The target is an AfsR/SARP family transcriptional regulator from Streptomyces.

Target sequence: MAQTALDIVRNSGPLYADPSLIGQLDRGDLLPEWDDNWVVLEREWLRRLRLQALDTLAERLARHNMPALAVEAALASIRIEPLRENPHRAAVSAHLAEGNMIEALKHYEAFRHLLRTELGAAPSPWFTRTLPLKRR

Starting nanobody, numbered sequentially along the chain: DVQLQASGGGSVQAGGSLRLSCVASQNLDDGTVMGWYRQVPGSQRERVALILLDIPHYAGSVEGRFTISRDNAKNSIYLQMNNLKPEDSAVYYCRASYSGDYWGQGTQVTVSS

All structures here, and all verdicts on whether binding rises, falls or holds steady, are computed rather than measured.

The first mutant combines G31I in the binder's CDR1 loop with S97Y and S99E in CDR3. G31 grazes target A110 and H113, S97 hydrogen-bonds to target R116, and S99 lies at the edge of target H113 and R116. The mutant is predicted to bind far worse than the starting design. It has no reliable docked position, and the three substitutions cannot be judged separately.

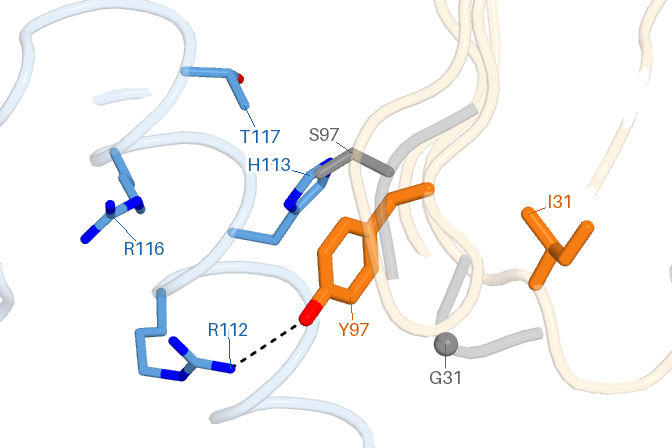
Binder S97Y and G31I, with old side chains in gray, new ones in orange, and target R112, H113, R116 and T117 in blue. In every panel, a dashed line is a polar contact in that particular model; the description keeps to bonds found in a majority of the models.

G100Q adds a polar side chain to CDR3, where glycine only brushes target R116. Predicted binding is about unchanged, so the starting design stays. The glutamine makes equally little contact. Elsewhere, gains that include a salt bridge from binder D101 to target R116 may be offset by binder I55 losing its packing against target I78.

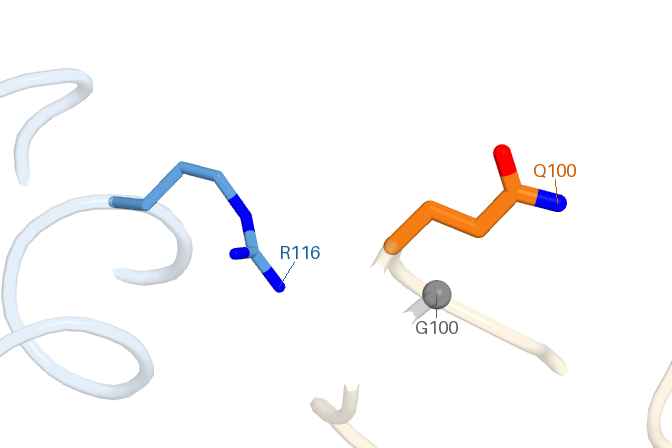
Binder G100Q beside target R116.

G100K puts a positive charge at the same glycine near target R116. This mutant scores level with the start and is not kept. Lysine hardly engages the target, and the salt bridge from binder D101 appears again, suggesting that this charge pair adds little.

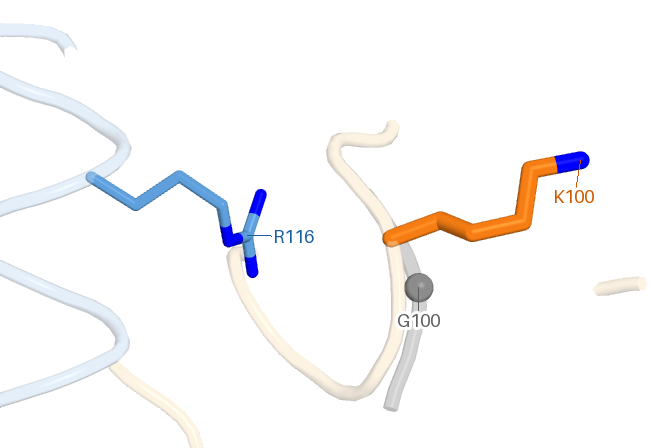
Binder G100K beside target R116.

R95N replaces a CDR3 arginine that rests against target T117 and forms a salt bridge with target E118. The substitution is expected to hurt greatly, and the complex can no longer be modelled with confidence. Asparagine is shorter and neutral, so it probably cannot replace the charge pairing.

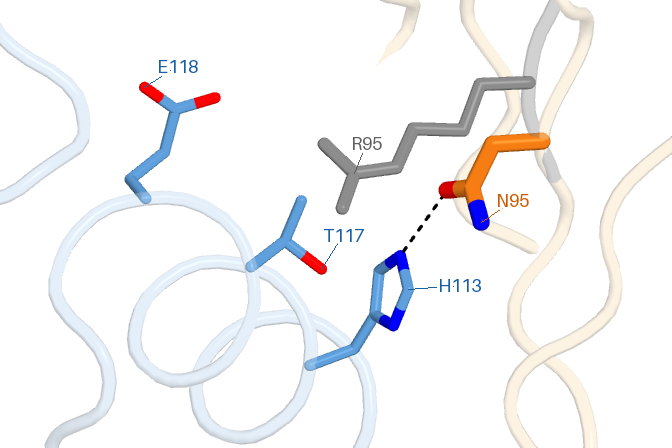
Binder R95N with target H113, T117 and E118.

R95G removes that same side chain from beside target T117 and E118 altogether. The mutant scores far below the start, with no dependable binding pose. Together, these two single substitutions suggest that the arginine's reach and charge anchor the binder.

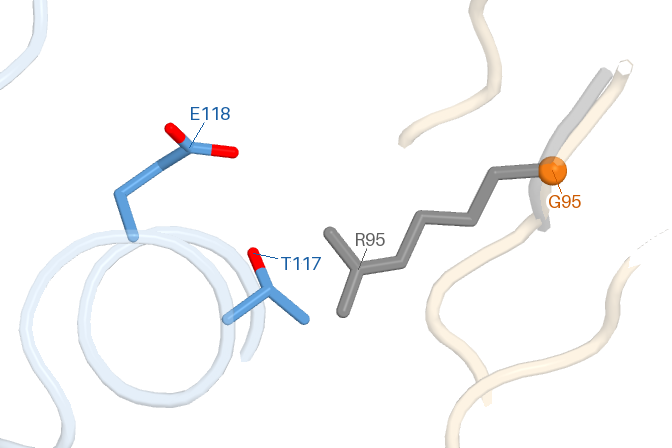
Binder R95G, overlaid on the earlier design's pose, with target T117 and E118.

In CDR2, P56A exchanges a proline that only skims target R79. The mutant is predicted to bind better and becomes the best design so far. Alanine's contact is just as faint, so the contacts do not explain the gain. Releasing proline's backbone constraint may let the loop settle more comfortably.

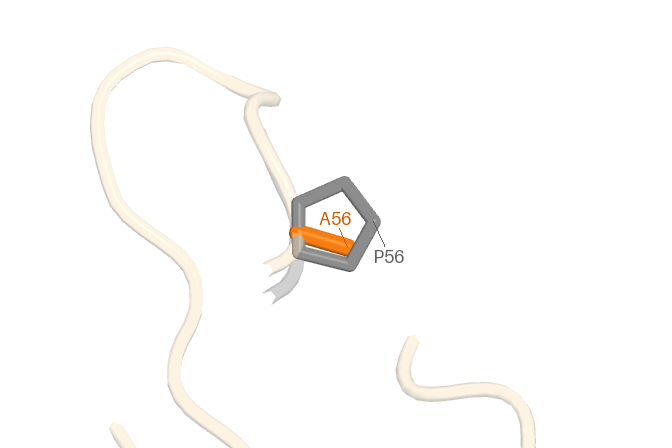
Binder P56A, with no target residue near enough to draw.

With A56 in place, G31S adds a small side chain where glycine sits loosely by target K106, E109, A110 and H113. It is expected to help, and is carried forward. The serine packs against target E109 and A110, while binder Y98 gains packing against target H113. Serine probably fills a small gap along the target helix.

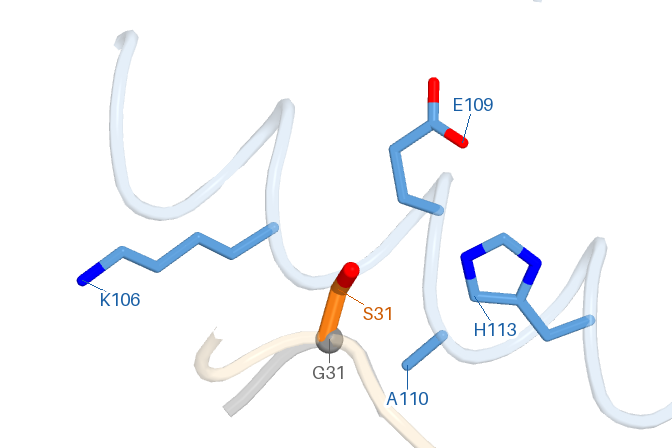
Binder G31S with target K106, E109, A110 and H113.

The next mutant carries L53W, S97T and D101E. In the best design so far, L53 lies against target K106, H107 and A110, S97 against target H113 and T117, and D101 against target T117. The combination scores far below that design and yields no trustworthy complex. Tryptophan may be too large for the leucine's space, although either CDR3 change could also be responsible.

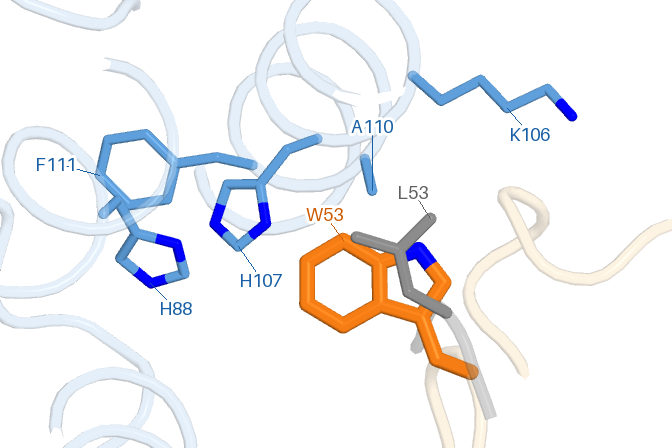
Binder L53W with target H88, K106, H107, A110 and F111.

M34V alters a CDR1 residue that has no consistent contact with the target. The mutant is predicted to bind worse. Valine also stays out of the interface, and binder S99 gains a backbone hydrogen bond to target R116. However, binder S31 loses its packing against target E109 and A110, as does binder L53 against target K106. The methionine may support these loops from within the fold.

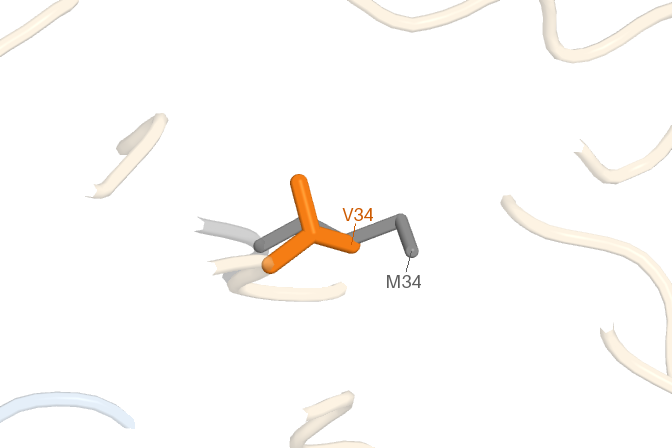
Binder M34V, with no target residue close enough to show.

D30R, R95F and G100M come together. D30 forms a salt bridge with target K106, R95 pairs with target E118 and hydrogen-bonds to the backbone of target T117, and G100 now has a backbone hydrogen bond to target R116. The set is expected to hurt badly, and the binder's placement becomes uncertain. A likely reason is that both native salt bridges are removed, with D30R also bringing a positive charge toward a lysine.

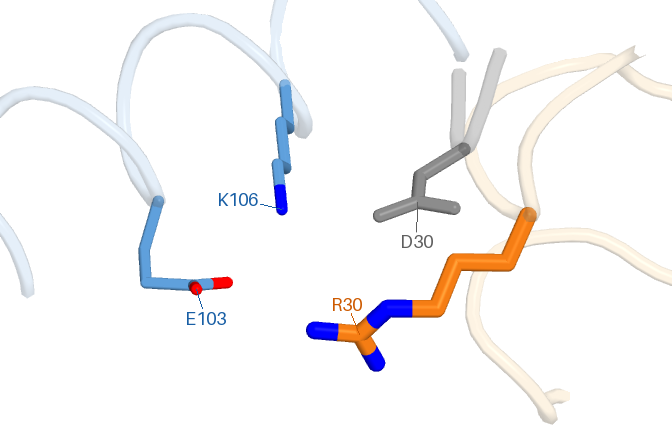
Binder D30R, overlaid on the earlier design's pose, with target E103 and K106.

R95P, Y98R and S99E all fall in CDR3. R95 holds target T117 and E118, Y98 packs against target H113 and makes backbone hydrogen bonds to it and to target R116, and S99 lightly touches that same pair. Predicted binding is far worse, with no convincing pose to inspect. Losing R95 could be enough, judging by its single mutants, so this says little about the other two positions.

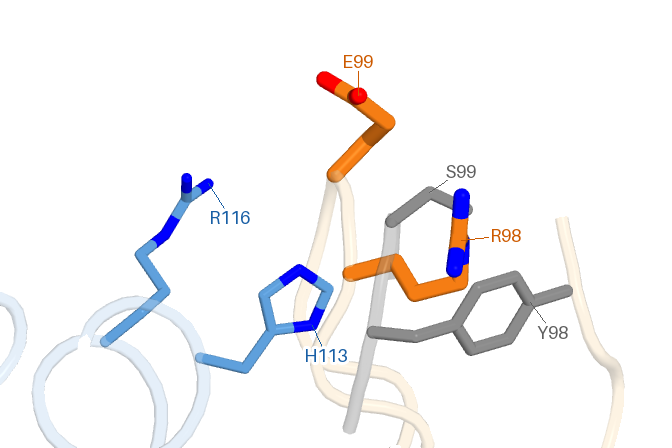
Binder Y98R and S99E with target H113 and R116.

Another mutant joins S31D, R95I and S97V. S31 sits against target E109 and A110, R95 bridges to target E118, and S97 rests on target H113 and T117. It scores far below the best design so far and cannot be placed reliably. The missing arginine is again a plausible cause, and an aspartate beside target E109 could add repulsion.

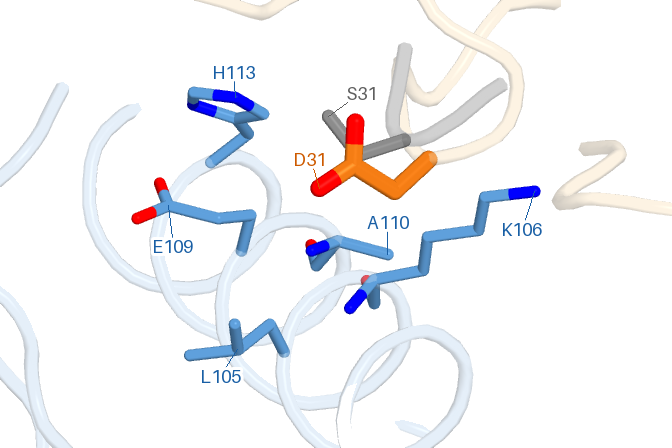
Binder S31D, overlaid on the earlier design's pose, with target L105, K106, E109, A110 and H113.

L50I, L52F and I55F reshape the hydrophobic face of CDR2. L50 grazes target P82 and L114, L52 packs against target A110 and L114, and I55 against target L75, I78 and R79. The mutant is predicted to bind far worse. Binder I50 remains peripheral, F52 meets target I78, P82 and L114, and F55 keeps the isoleucine's partners. Yet the salt bridges from binder D30 and R95 disappear. The larger rings may shift the binder enough to break charge pairs elsewhere, though no substitution is tested alone.

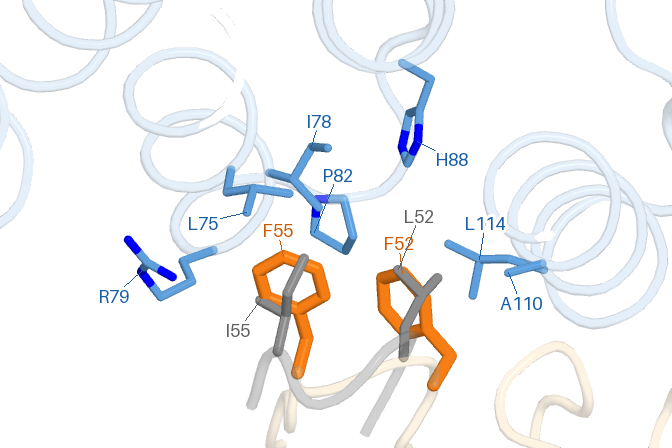
Binder L52F and I55F with target L75, I78, R79, P82, H88, A110 and L114.

S97Y now appears by itself, replacing the serine against target H113 and T117. It is expected to hurt severely. Tyrosine keeps those partners and adds target R116, and CDR1 gains contacts with target H113. But binder Y98 loses its packing against target H113 and its backbone hydrogen bond to target R116, while binder S31 slips off target A110. The ring seems to win its contacts at its neighbors' expense.

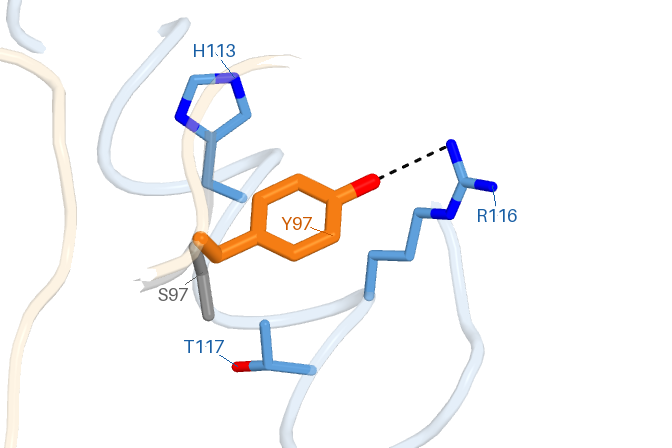
Binder S97Y with target H113, R116 and T117.

L52I, S97G and Y98G change both CDR2 and CDR3. L52 contacts target A110 and L114, S97 contacts target H113 and T117, and Y98 leans on target H113 while making backbone hydrogen bonds to it and to target R116. The mutant scores above the best design so far, and all three substitutions are kept. Binder I52 now packs against target P82 and L114, and binder V33 reaches target H113. Binder G97 makes only faint contact and D101 loses its packing, but G98 retains the backbone hydrogen bonds, which evidently need no tyrosine ring. The gain could come from the isoleucine's fit, a more pliable CDR3, or both.

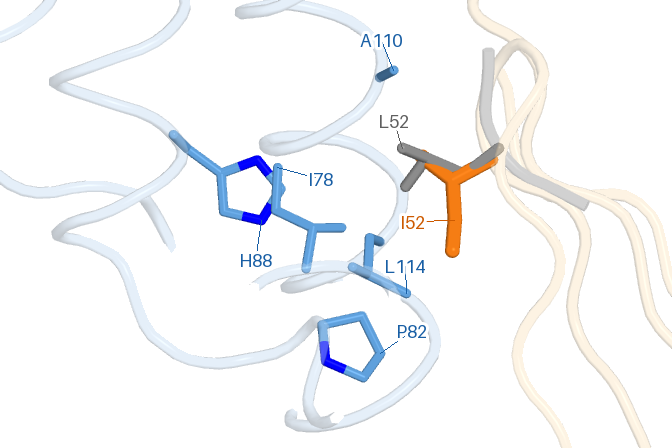
Binder L52I with target I78, P82, H88, A110 and L114.

S31E, I55H and G98D are made on this new background. S31 touches target E109 and A110, I55 nestles against target L75, I78 and R79, and G98 makes the backbone bonds to target H113 and R116. The mutant is predicted to bind far worse, and no credible complex emerges. Glutamate may repel target E109, histidine may suit the hydrophobic patch poorly, or aspartate may restrict the loop.

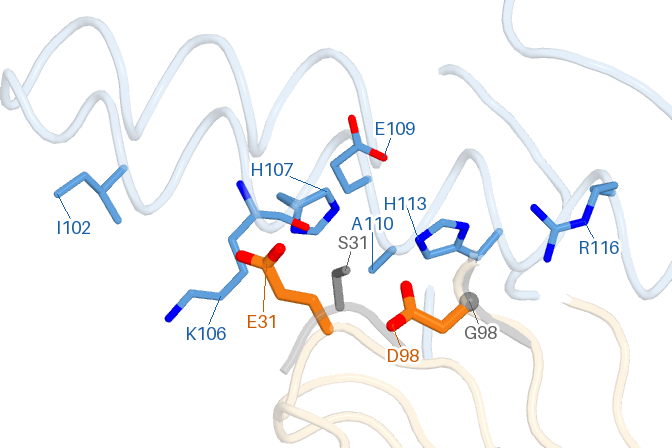
Binder S31E and G98D, overlaid on the earlier design's pose, with target residues including K106, E109, A110, H113 and R116.

S99D places an acid where serine only brushes target H113 and R116. It is expected to neither help nor hurt appreciably, so serine stays. The aspartate gains a backbone hydrogen bond to target R116 but forms no salt bridge, which may be why its charge brings no clear benefit.

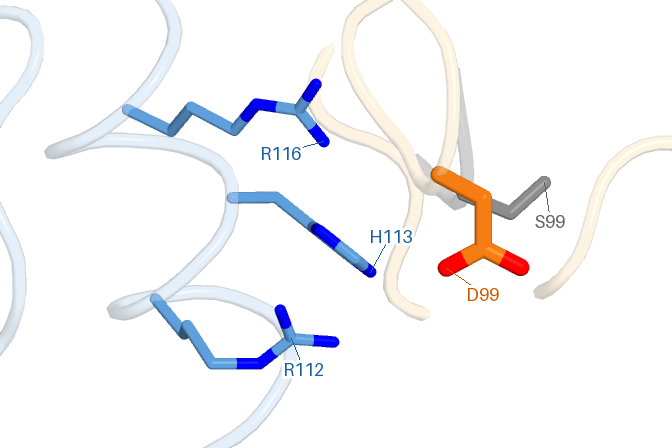
Binder S99D with target R112, H113 and R116.

The best design overall carries G31S, L52I, P56A, S97G and Y98G, and is predicted to bind far better than the start, with a confidently modelled interface.

Final sequence: DVQLQASGGGSVQAGGSLRLSCVASQNLDDSTVMGWYRQVPGSQRERVALIILDIAHYAGSVEGRFTISRDNAKNSIYLQMNNLKPEDSAVYYCRAGGSGDYWGQGTQVTVSS

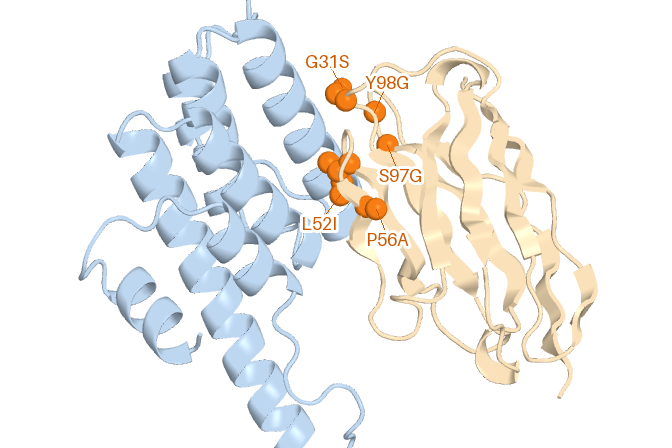
The final complex, with the target in pale blue, the binder in pale orange, and side chains that differ from the start as orange spheres.

Against this target, the predictions favor charge pairs around a closely fitted hydrophobic center. The clearest requirement is arginine at binder position 95, which joins framework residues R47 and Y37 in holding target E118. Binder D30 pairs with target K106, though its contribution is never isolated. Between them, medium-sized aliphatic side chains at binder positions 33, 52 and 53 cover the surface around target A110 and L114, while binder I55 covers target L75, I78 and R79, and binder H57 meets target R79 and P82.

Elsewhere on the binder, the predictions favor small residues: serine at 31, alanine at 56 and, as a set with I52, glycines at 97 and 98, where CDR3 holds target H113 and R116 through backbone hydrogen bonds. The single substitutions tried at 99 and 100 make little difference. The predictions argue against replacing binder R95, shortening M34 to valine or putting tyrosine at 97. Less certainly, since the evidence comes from combined substitutions, they also discourage aromatic rings at 52, 53 and 55 and acids at 31.